# Recognition of a Clan AA Aspartic Protease by a Nanobody

The starting design is a 125-residue nanobody that rests all three CDR loops against a clan AA aspartic protease from the Cyanobacteriota/Melainabacteria group. All structures and changes in binding described here come from computation, not experiment.

Target sequence: MYLRKTKSITGQFDEAGRVLLPVTLMASDGFELIVEALVNLEFTGALVLPESLARSIGWRCLGARRVQIGNHVELLHHYIGVMSLGGTTQTVVALGSYRNVAEVGHKLLSGRRLTVDFARQSVIVEEVV

Starting nanobody: DVQLVESGGGLVQPGGSLRLSCAASGRTYSSFLMGWFRQAPGKAREFVVAIDYFGTTKDAVSLEGRFTISRDNAKNTVYLQINSLRPEDTAVYYCASGNYVSLYRASDESTYNYWGQGTLVTVSS

This is the structural model for those sequences.
């Protein structure tokens, strides 16, 4: 059995020092878009997208579900679509958000190594096989 | 594919104002990031301002807010309002679009996949 380390992707910091990763979203017609998504290690799902973005790229709405956000529960739509991170394409369920920010969480980062070096201002994500 | 058509260039006096338009046709997601660049005679093309799908903007720091971008998603059109025009603003202004959703690389020309033909703005001294 051959285990091969796949290519890494480079992230970056925003002005507030939060960690961003480039995520490729596939629209329903196959067109690819790149979004800089915040890494949110407190989010256990895969992906958060702005509602208007998810709809504009034709991701299918799966309906609304109750979601705990901080100290309260919100009713938020879920969307299914195809995305890639680091060259790996996968189908994900994204949580729709009223904020104009995309986020990645635990479920998307599982099986990957996130390395954040604050001293060198570097962010690297690698798939670990 | 996306086609970008600029309009609104012309001759203006110093201190005046001008509004440029850029109509985009084609796939909506090809114009999620829209930007304006300009090229003065004998100079490299430079970033002016960009707007993302959500209406968030980023401008070149050196232009100190004299350049305002807005968009009308229903018409798939962006506008560049130029105020307090100066002779050094004389340039060909280019509209560009890219498949990025965020502004972090908006000042980099390589971020943009489609470019208009440009519209000339001349500010007479």
């Amino acid at each position: 059995m051959y285990l091969r380390k796949t290519k890494s992707i480079t992230g970056q910091f925003d002005e507030a020092g939060r960690v961003l990763l480039p995520v490729t979203l596939m629209a329903s017609d196959g067109f690819e878009l790149i979004v800089e998504a915040l890494v949110n290690l407190e989010f256990t799902g895969a992906l958060v997208l702005p509602e208007s973005l998810a709809r504009s790229i034709g991701w299918r709405c799966l309906g609304a579900r109750r979601v705990q956000i901080g100290n309260h529960v919100e009713l938020l739509h879920h969307y299914i679509g195809v995305m890639s991170l680091g060259g790996t394409t996968q189908t994900v369920v994204a949580l729709g958000s009223y904020r104009n920010v995309a986020e990645v969480g635990h479920k998307l980062l599982s099986g990957r190594r996130l390395t954040v070096d604050f001293a060198r201002q570097s962010v690297i994500v690698e798939e670990v096989v | 594919d996306v086609q970008l058509v600029e309009s609104g260039g012309g001759l203006v006096q110093p201190g005046g104002s001008l509004r440029l338009s850029c109509a985009a046709s084609g796939r909506t997601y090809s114009s999620f990031l829209m930007g304006w660049f300009r090229q003065a005679p004998g100079k490299a093309r430079e970033f002016v301002v960009a707007i993302d799908y959500f209406g968030t903007t980023k401008d070149a720091v050196s232009l100190e807010g004299r350049f305002t971008i807005s968009r009308d998603n229903a018409k798939n059109t962006v506008y560049l309002q130029i105020n307090s025009l100066r002779p050094e603003d004389t340039a060909v202004y280019y509209c560009a679009s890219g498949n990025y959703v965020s502004l972090y690389r908006a000042s980099d020309e390589s971020t943009y996949n489609y470019w208009g033909q440009g519209t000339l703005v001349t500010v007479s001294s």

Residues are numbered sequentially along each chain, not by an antibody scheme. In CDR3, N99 and V101 form backbone hydrogen bonds with target I34, on a strand, while Y104 packs against target D14, L20 and E36. In CDR2, Y53 and F54 meet the target helix bearing S52, L53 and S56. In CDR1, Y29 and F32 lie against target L33 and I57, and R27 forms a salt bridge with target D29. Each step mutates the parent, the best design so far.

1. Y29N/Y53N appears to compromise predicted binding severely, and no reliable pose emerges. In the parent, Y29 covers target A27, D29, F31, L33 and I57, and Y53 hydrogen-bonds to target S56. Asparagine offers neither the surface nor the reach of tyrosine, though the two losses cannot be weighed separately.

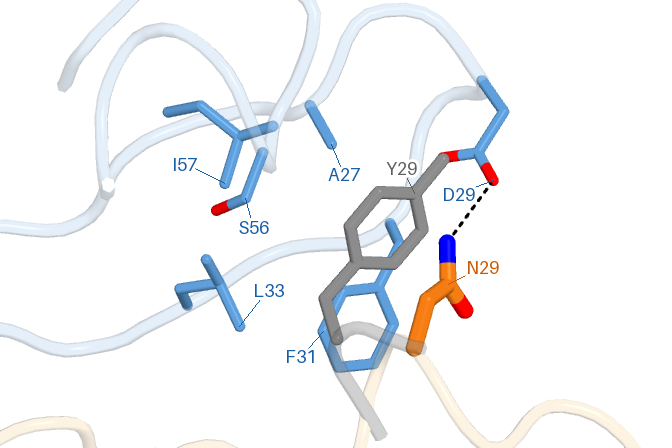
Y29N beside target D29, F31, L33 and I57, with the old side chain gray, the new one orange and target residues blue. Dashes in these pictures mark polar contacts in a single prediction; the description keeps to bonds found in a majority of the models.

2. As a variant of the parent, Y100V/Y104K is predicted to be a weaker binder. Valine keeps the CDR3 contact with target I34. Lysine exchanges the tyrosine's packing on target D14, L20 and E36 for a hydrogen bond to the backbone of target F13, and Y29 and V101 each lose a nonpolar contact. The new bond probably does not repay the lost packing.

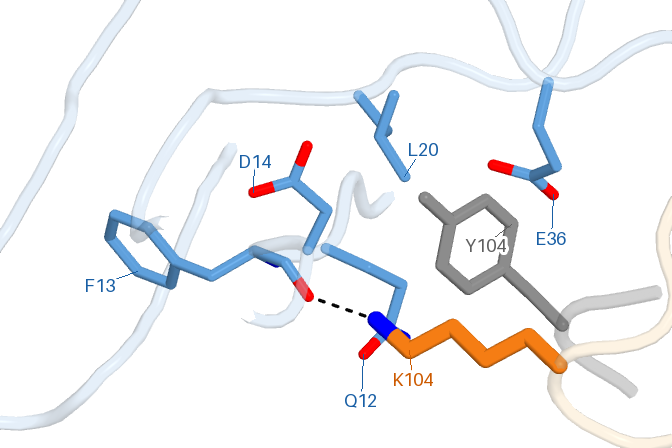
Y104K near target F13, D14, L20 and E36.

3. Under S30M/Y104W, computed affinity holds about steady. Methionine gives up the serine's contact with target F31, and Y29 and F32 lose some packing. Tryptophan keeps target E36, trades D14 and L20 for Q12 and P22, and hydrogen-bonds to Q12. This surface seems able to accommodate a different large ring.

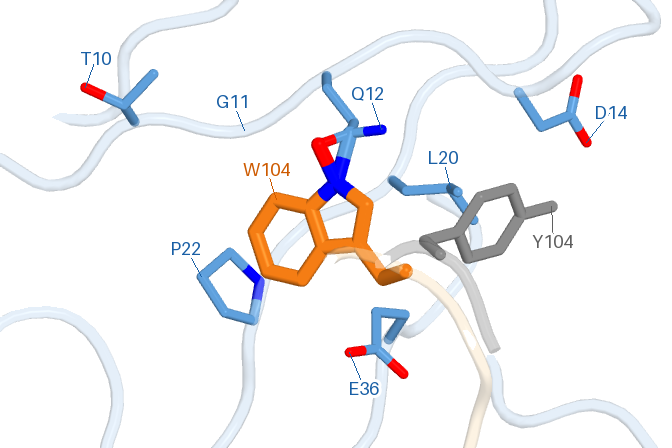
Y104W near target Q12, D14, L20, P22 and E36.

4. V101Y/S102K is expected to weaken binding greatly and yields no dependable pose. The parent's V101 fits among target L33, V35 and L53 while its backbone pairs with target I34; S102 only grazes target E36. Tyrosine may be too large for the valine's place, although the lysine could share responsibility.

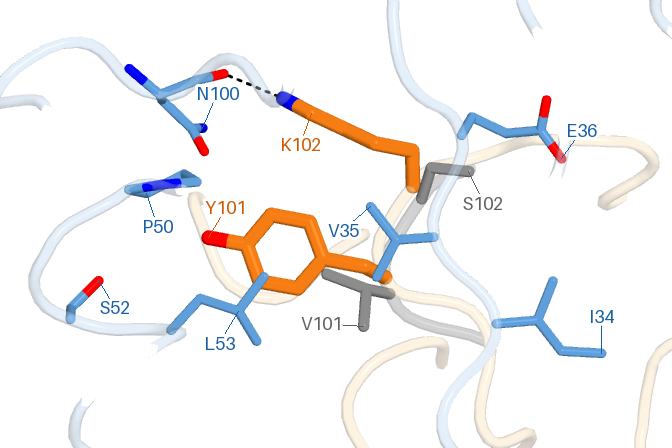
V101Y/S102K near target I34, V35, E36 and L53.

5. Y100N/R105I appears to compromise binding in the prediction, and the pose becomes uncertain. It replaces a ring packed on target I34 with a small polar group, and removes an arginine that just brushes target Q12 and E36. The ring, having the firmer contact, is plausibly the greater loss.

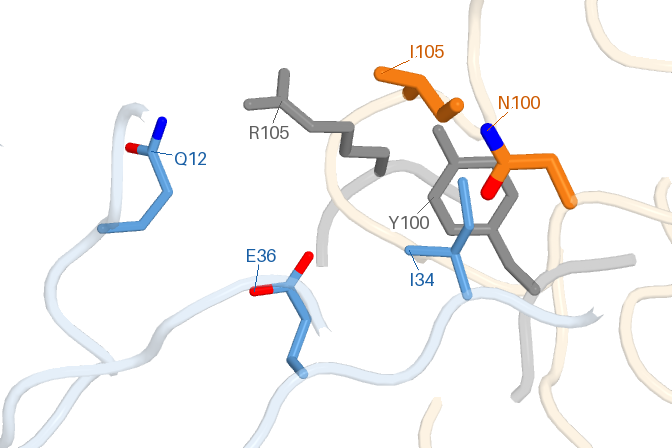
Y100N/R105I near target Q12, I34 and E36.

6. F54N/R105E is modelled as a much weaker binder than the parent, with no trustworthy pose. Asparagine is a poor substitute for a phenyl ring lying on target P50, L53 and N100. Glutamate also brings a negative charge near target E36, so either lost packing or repulsion could be responsible.

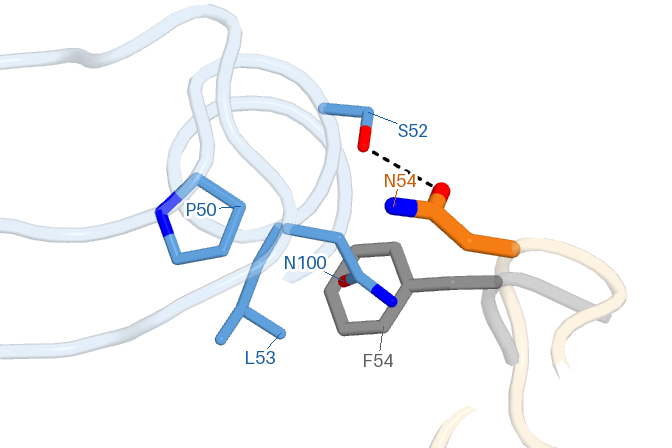
F54N near target P50, S52, L53 and N100.

7. Under S30W, predicted affinity is essentially unchanged. The serine touches target F31, whereas tryptophan finds no lasting partner, and Y29 slips off target L33. Added bulk seems to earn nothing when it does not meet the target.

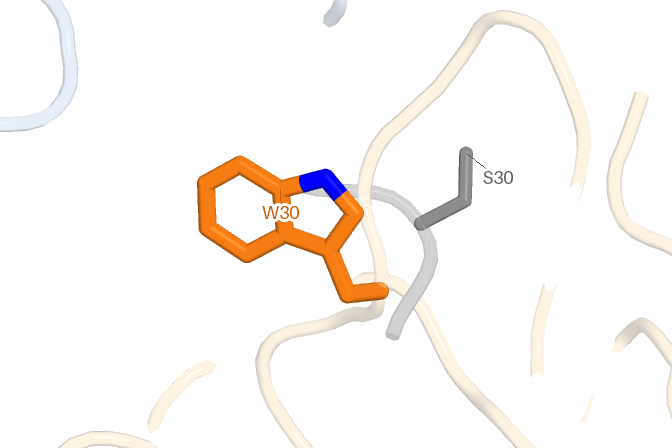
S30W, with the old binder laid onto the new pose and no target residue close enough to draw.

8. Y100S is expected to weaken binding. Serine scarcely reaches target I34, on which the tyrosine packs, and Y104 shifts from target D14 and L20 to Q12. This single mutation suggests that position 100 needs enough side chain to cover the isoleucine.

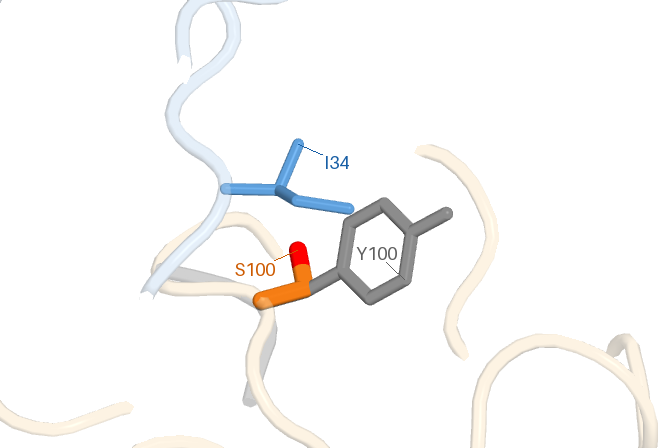
Y100S beside target I34.

9. Y100F appears neutral for predicted binding. Phenylalanine keeps the packing on target I34, while Y104 trades target D14 for Q12. Together with step 8, this implies that the ring matters and the hydroxyl is dispensable.

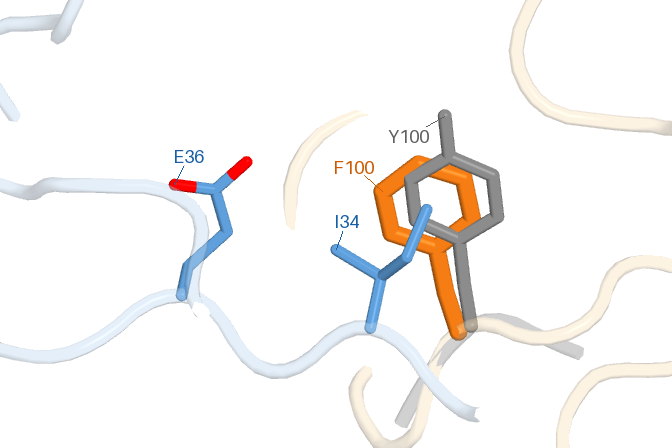
Y100F near target I34 and E36.

10. S30A is computed to bind about as effectively as the parent. Alanine touches target F31 as serine does, although F32 loses target I57. With both small and large residues tolerated, position 30 seems to contribute little.

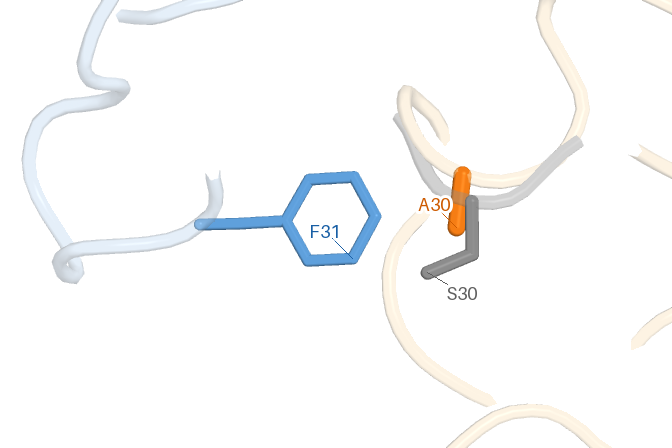
S30A beside target F31.

11. Under N99Y, predicted affinity goes down. Tyrosine retains the packing on target F31 and the backbone pairing with I34, but loses the asparagine's hydrogen bond to the backbone of target E32. Y53 also parts from target S52 and S56, and F32 from I57, suggesting that the larger residue unsettles the neighboring loops.

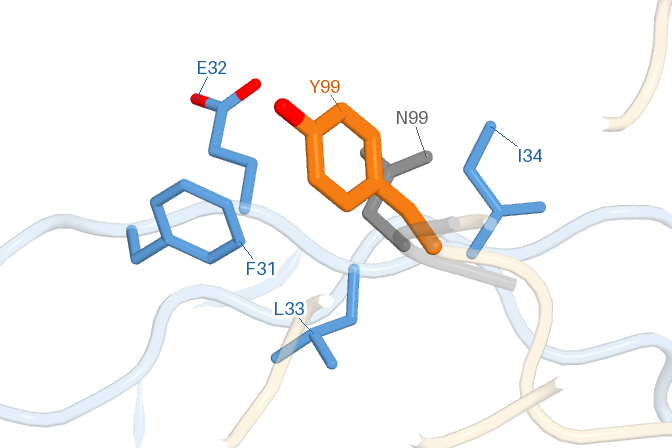
N99Y near target F31, E32, L33 and I34.

12. V101N/Y104A is expected to weaken binding sharply, and no credible pose is found. Asparagine introduces a polar group among target L33, V35 and L53, while alanine removes the ring from target D14, L20 and E36. Both probably cost CDR3 packing, in unknown proportions.

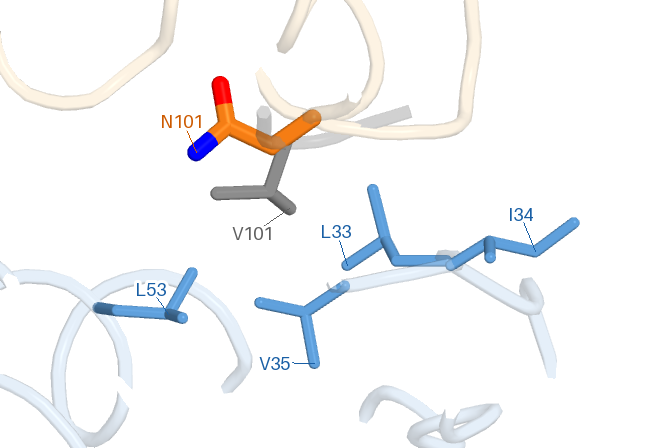
V101N near target L33, I34, V35 and L53, with the variant laid onto the earlier design's pose.

13. S31R/F32L appears to boost predicted binding greatly and becomes the parent. Neither serine nor arginine at position 31 holds a steady target contact. Leucine at 32 packs on target F31, in place of the phenylalanine's contacts with L33, L53 and I57, and Y53 loses target S52. These contacts do not explain the gain, and neither mutation can be credited alone.

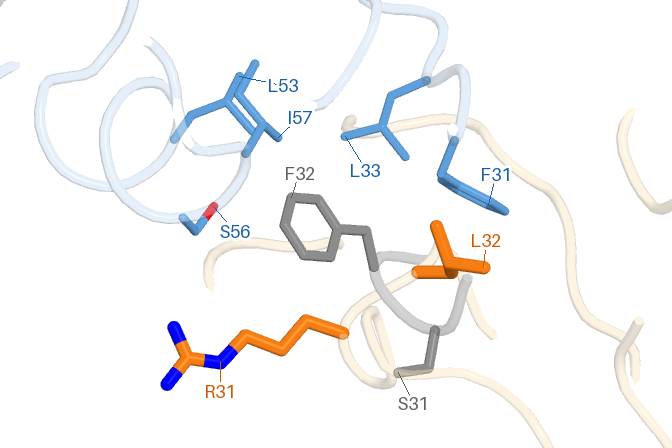
S31R/F32L near target F31, L33, L53 and I57.

14. As a variant of the new parent, Y29R is predicted to be a stronger binder, and it is carried forward. The tyrosine here packs on target A27, F31 and I57. Arginine keeps F31, forms a salt bridge with target D29 and hydrogen-bonds to the backbone of target S56. Y53, F54 and V101 also gain packing. A long, positively charged side chain seems well suited to a spot where an acid adjoins an aromatic ring.

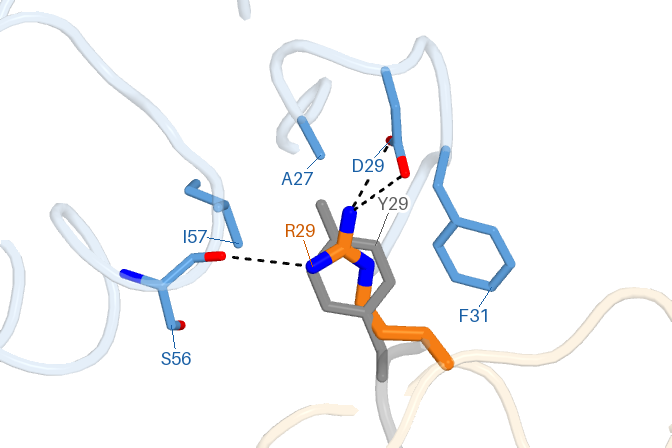
Y29R near target A27, D29, F31, S56 and I57.

15. Under R27T/S102N, computed affinity goes up, and both mutations join the parent. By now R27 only skims target F31, as does the threonine replacing it. Asparagine at 102 packs on target E36 and hydrogen-bonds to its backbone, where serine makes only glancing contact, and R105 also settles against E36. The new contacts point to position 102, though its effect is not isolated.

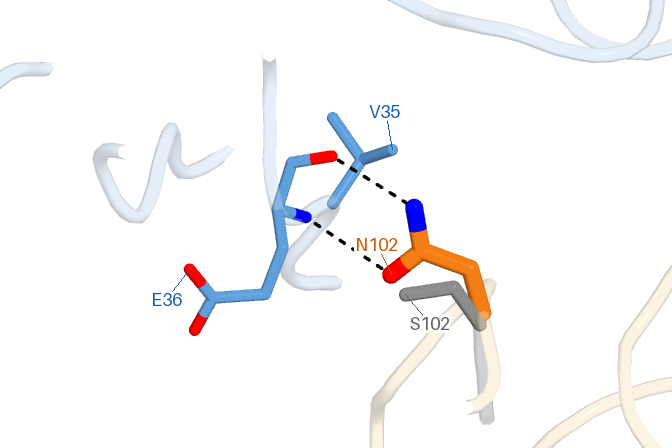
S102N beside target V35 and E36.

16. F54L/Y100F is expected to weaken binding greatly. Leucine keeps target N100 but loses P50 and L53; Y53 also leaves target S56, and L32 leaves target F31. Phenylalanine at 100 still covers target I34 and adds E36. Since Y100F is neutral in the earlier parent, F54L is the likelier cause, suggesting that nonpolar character alone is insufficient at position 54.

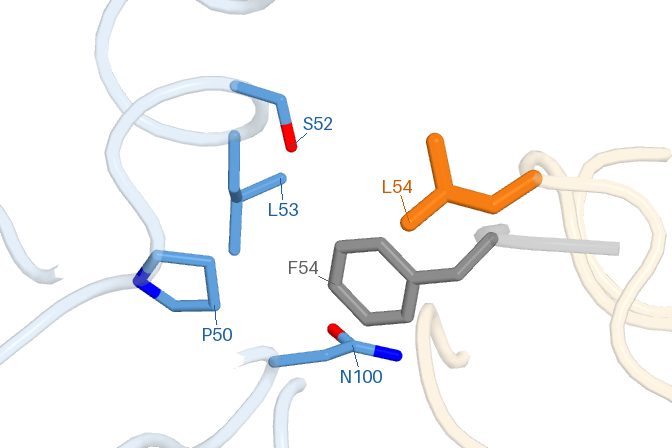
F54L near target P50, S52, L53 and N100.

17. N99R/N102S appears to compromise predicted binding severely. Arginine preserves the contact with target F31 and the backbone pairing with I34, but the return to serine gives up the hydrogen bond and most of the contact at target E36. Y53 and V101 lose some packing too. Bulk at 99 may again be unwelcome, but the mutations cannot be separated.

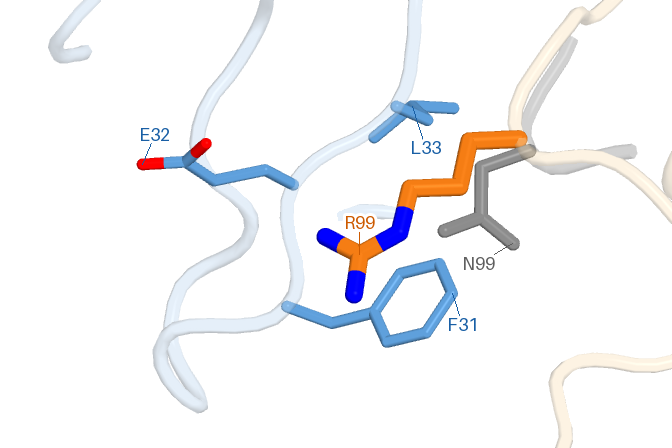
N99R near target F31, E32 and L33.

18. Y53R/F54P is modelled as a far weaker binder than the parent. Arginine makes no stable contact where tyrosine packs on target L53 and hydrogen-bonds to S56. Proline loses target P50 and L53 and hardly reaches N100, and it may also distort the loop. CDR2 is left largely detached, which probably accounts for the decline.

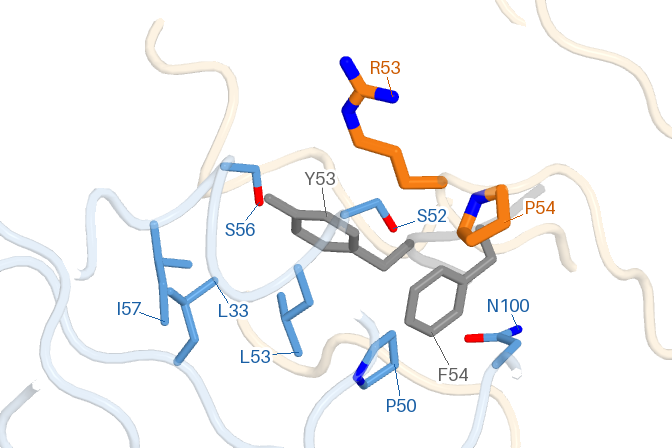
Y53R/F54P near target P50, L53, S56 and N100.

The best design is that of step 15, carrying R27T/Y29R/S31R/F32L/S102N. It has a confidently modelled interface and is predicted to bind far better than the starting nanobody.

Final nanobody: DVQLVESGGGLVQPGGSLRLSCAASGTTRSRLLMGWFRQAPGKAREFVVAIDYFGTTKDAVSLEGRFTISRDNAKNTVYLQINSLRPEDTAVYYCASGNYVNLYRASDESTYNYWGQGTLVTVSS

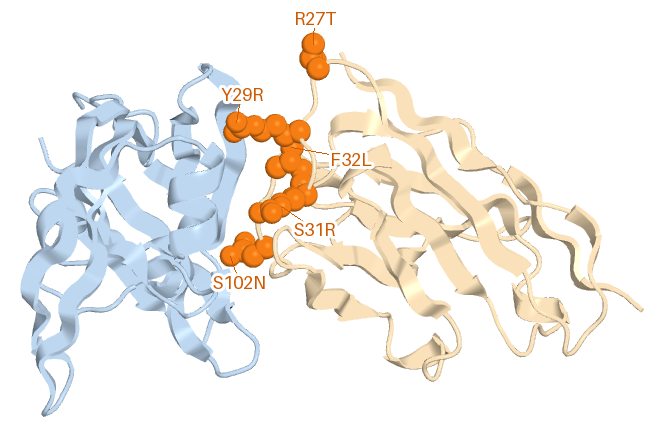
The final complex, with the target pale blue, the binder pale orange and the side chains that differ from the start as orange spheres.

## What the target wants

The predictions favor a CDR3 that follows the target strand, with the backbones of binder residues 99 and 101 paired to target I34. Along this loop they favor asparagine at 99, a compact valine at 101 among target L33, V35 and L53, and asparagine at 102 to reach the backbone of target E36. Aromatic rings suit position 100, over target I34, and position 104, beside target E36.

On the helix side, they favor tyrosine at binder position 53 to hydrogen-bond with target S56, and phenylalanine at 54 to cover target P50, L53 and N100. In CDR1, they favor arginine at 29 against target D29 and F31, together with the R31/L32 pair, whose advantage is unexplained. Position 30 is permissive.

The changes to avoid are bulk at 99 and a small polar residue at 100. Replacing V101 or either CDR2 ring, or putting a nonaromatic residue at 104, also accompanies weaker predicted binding, although that evidence comes only from paired mutations.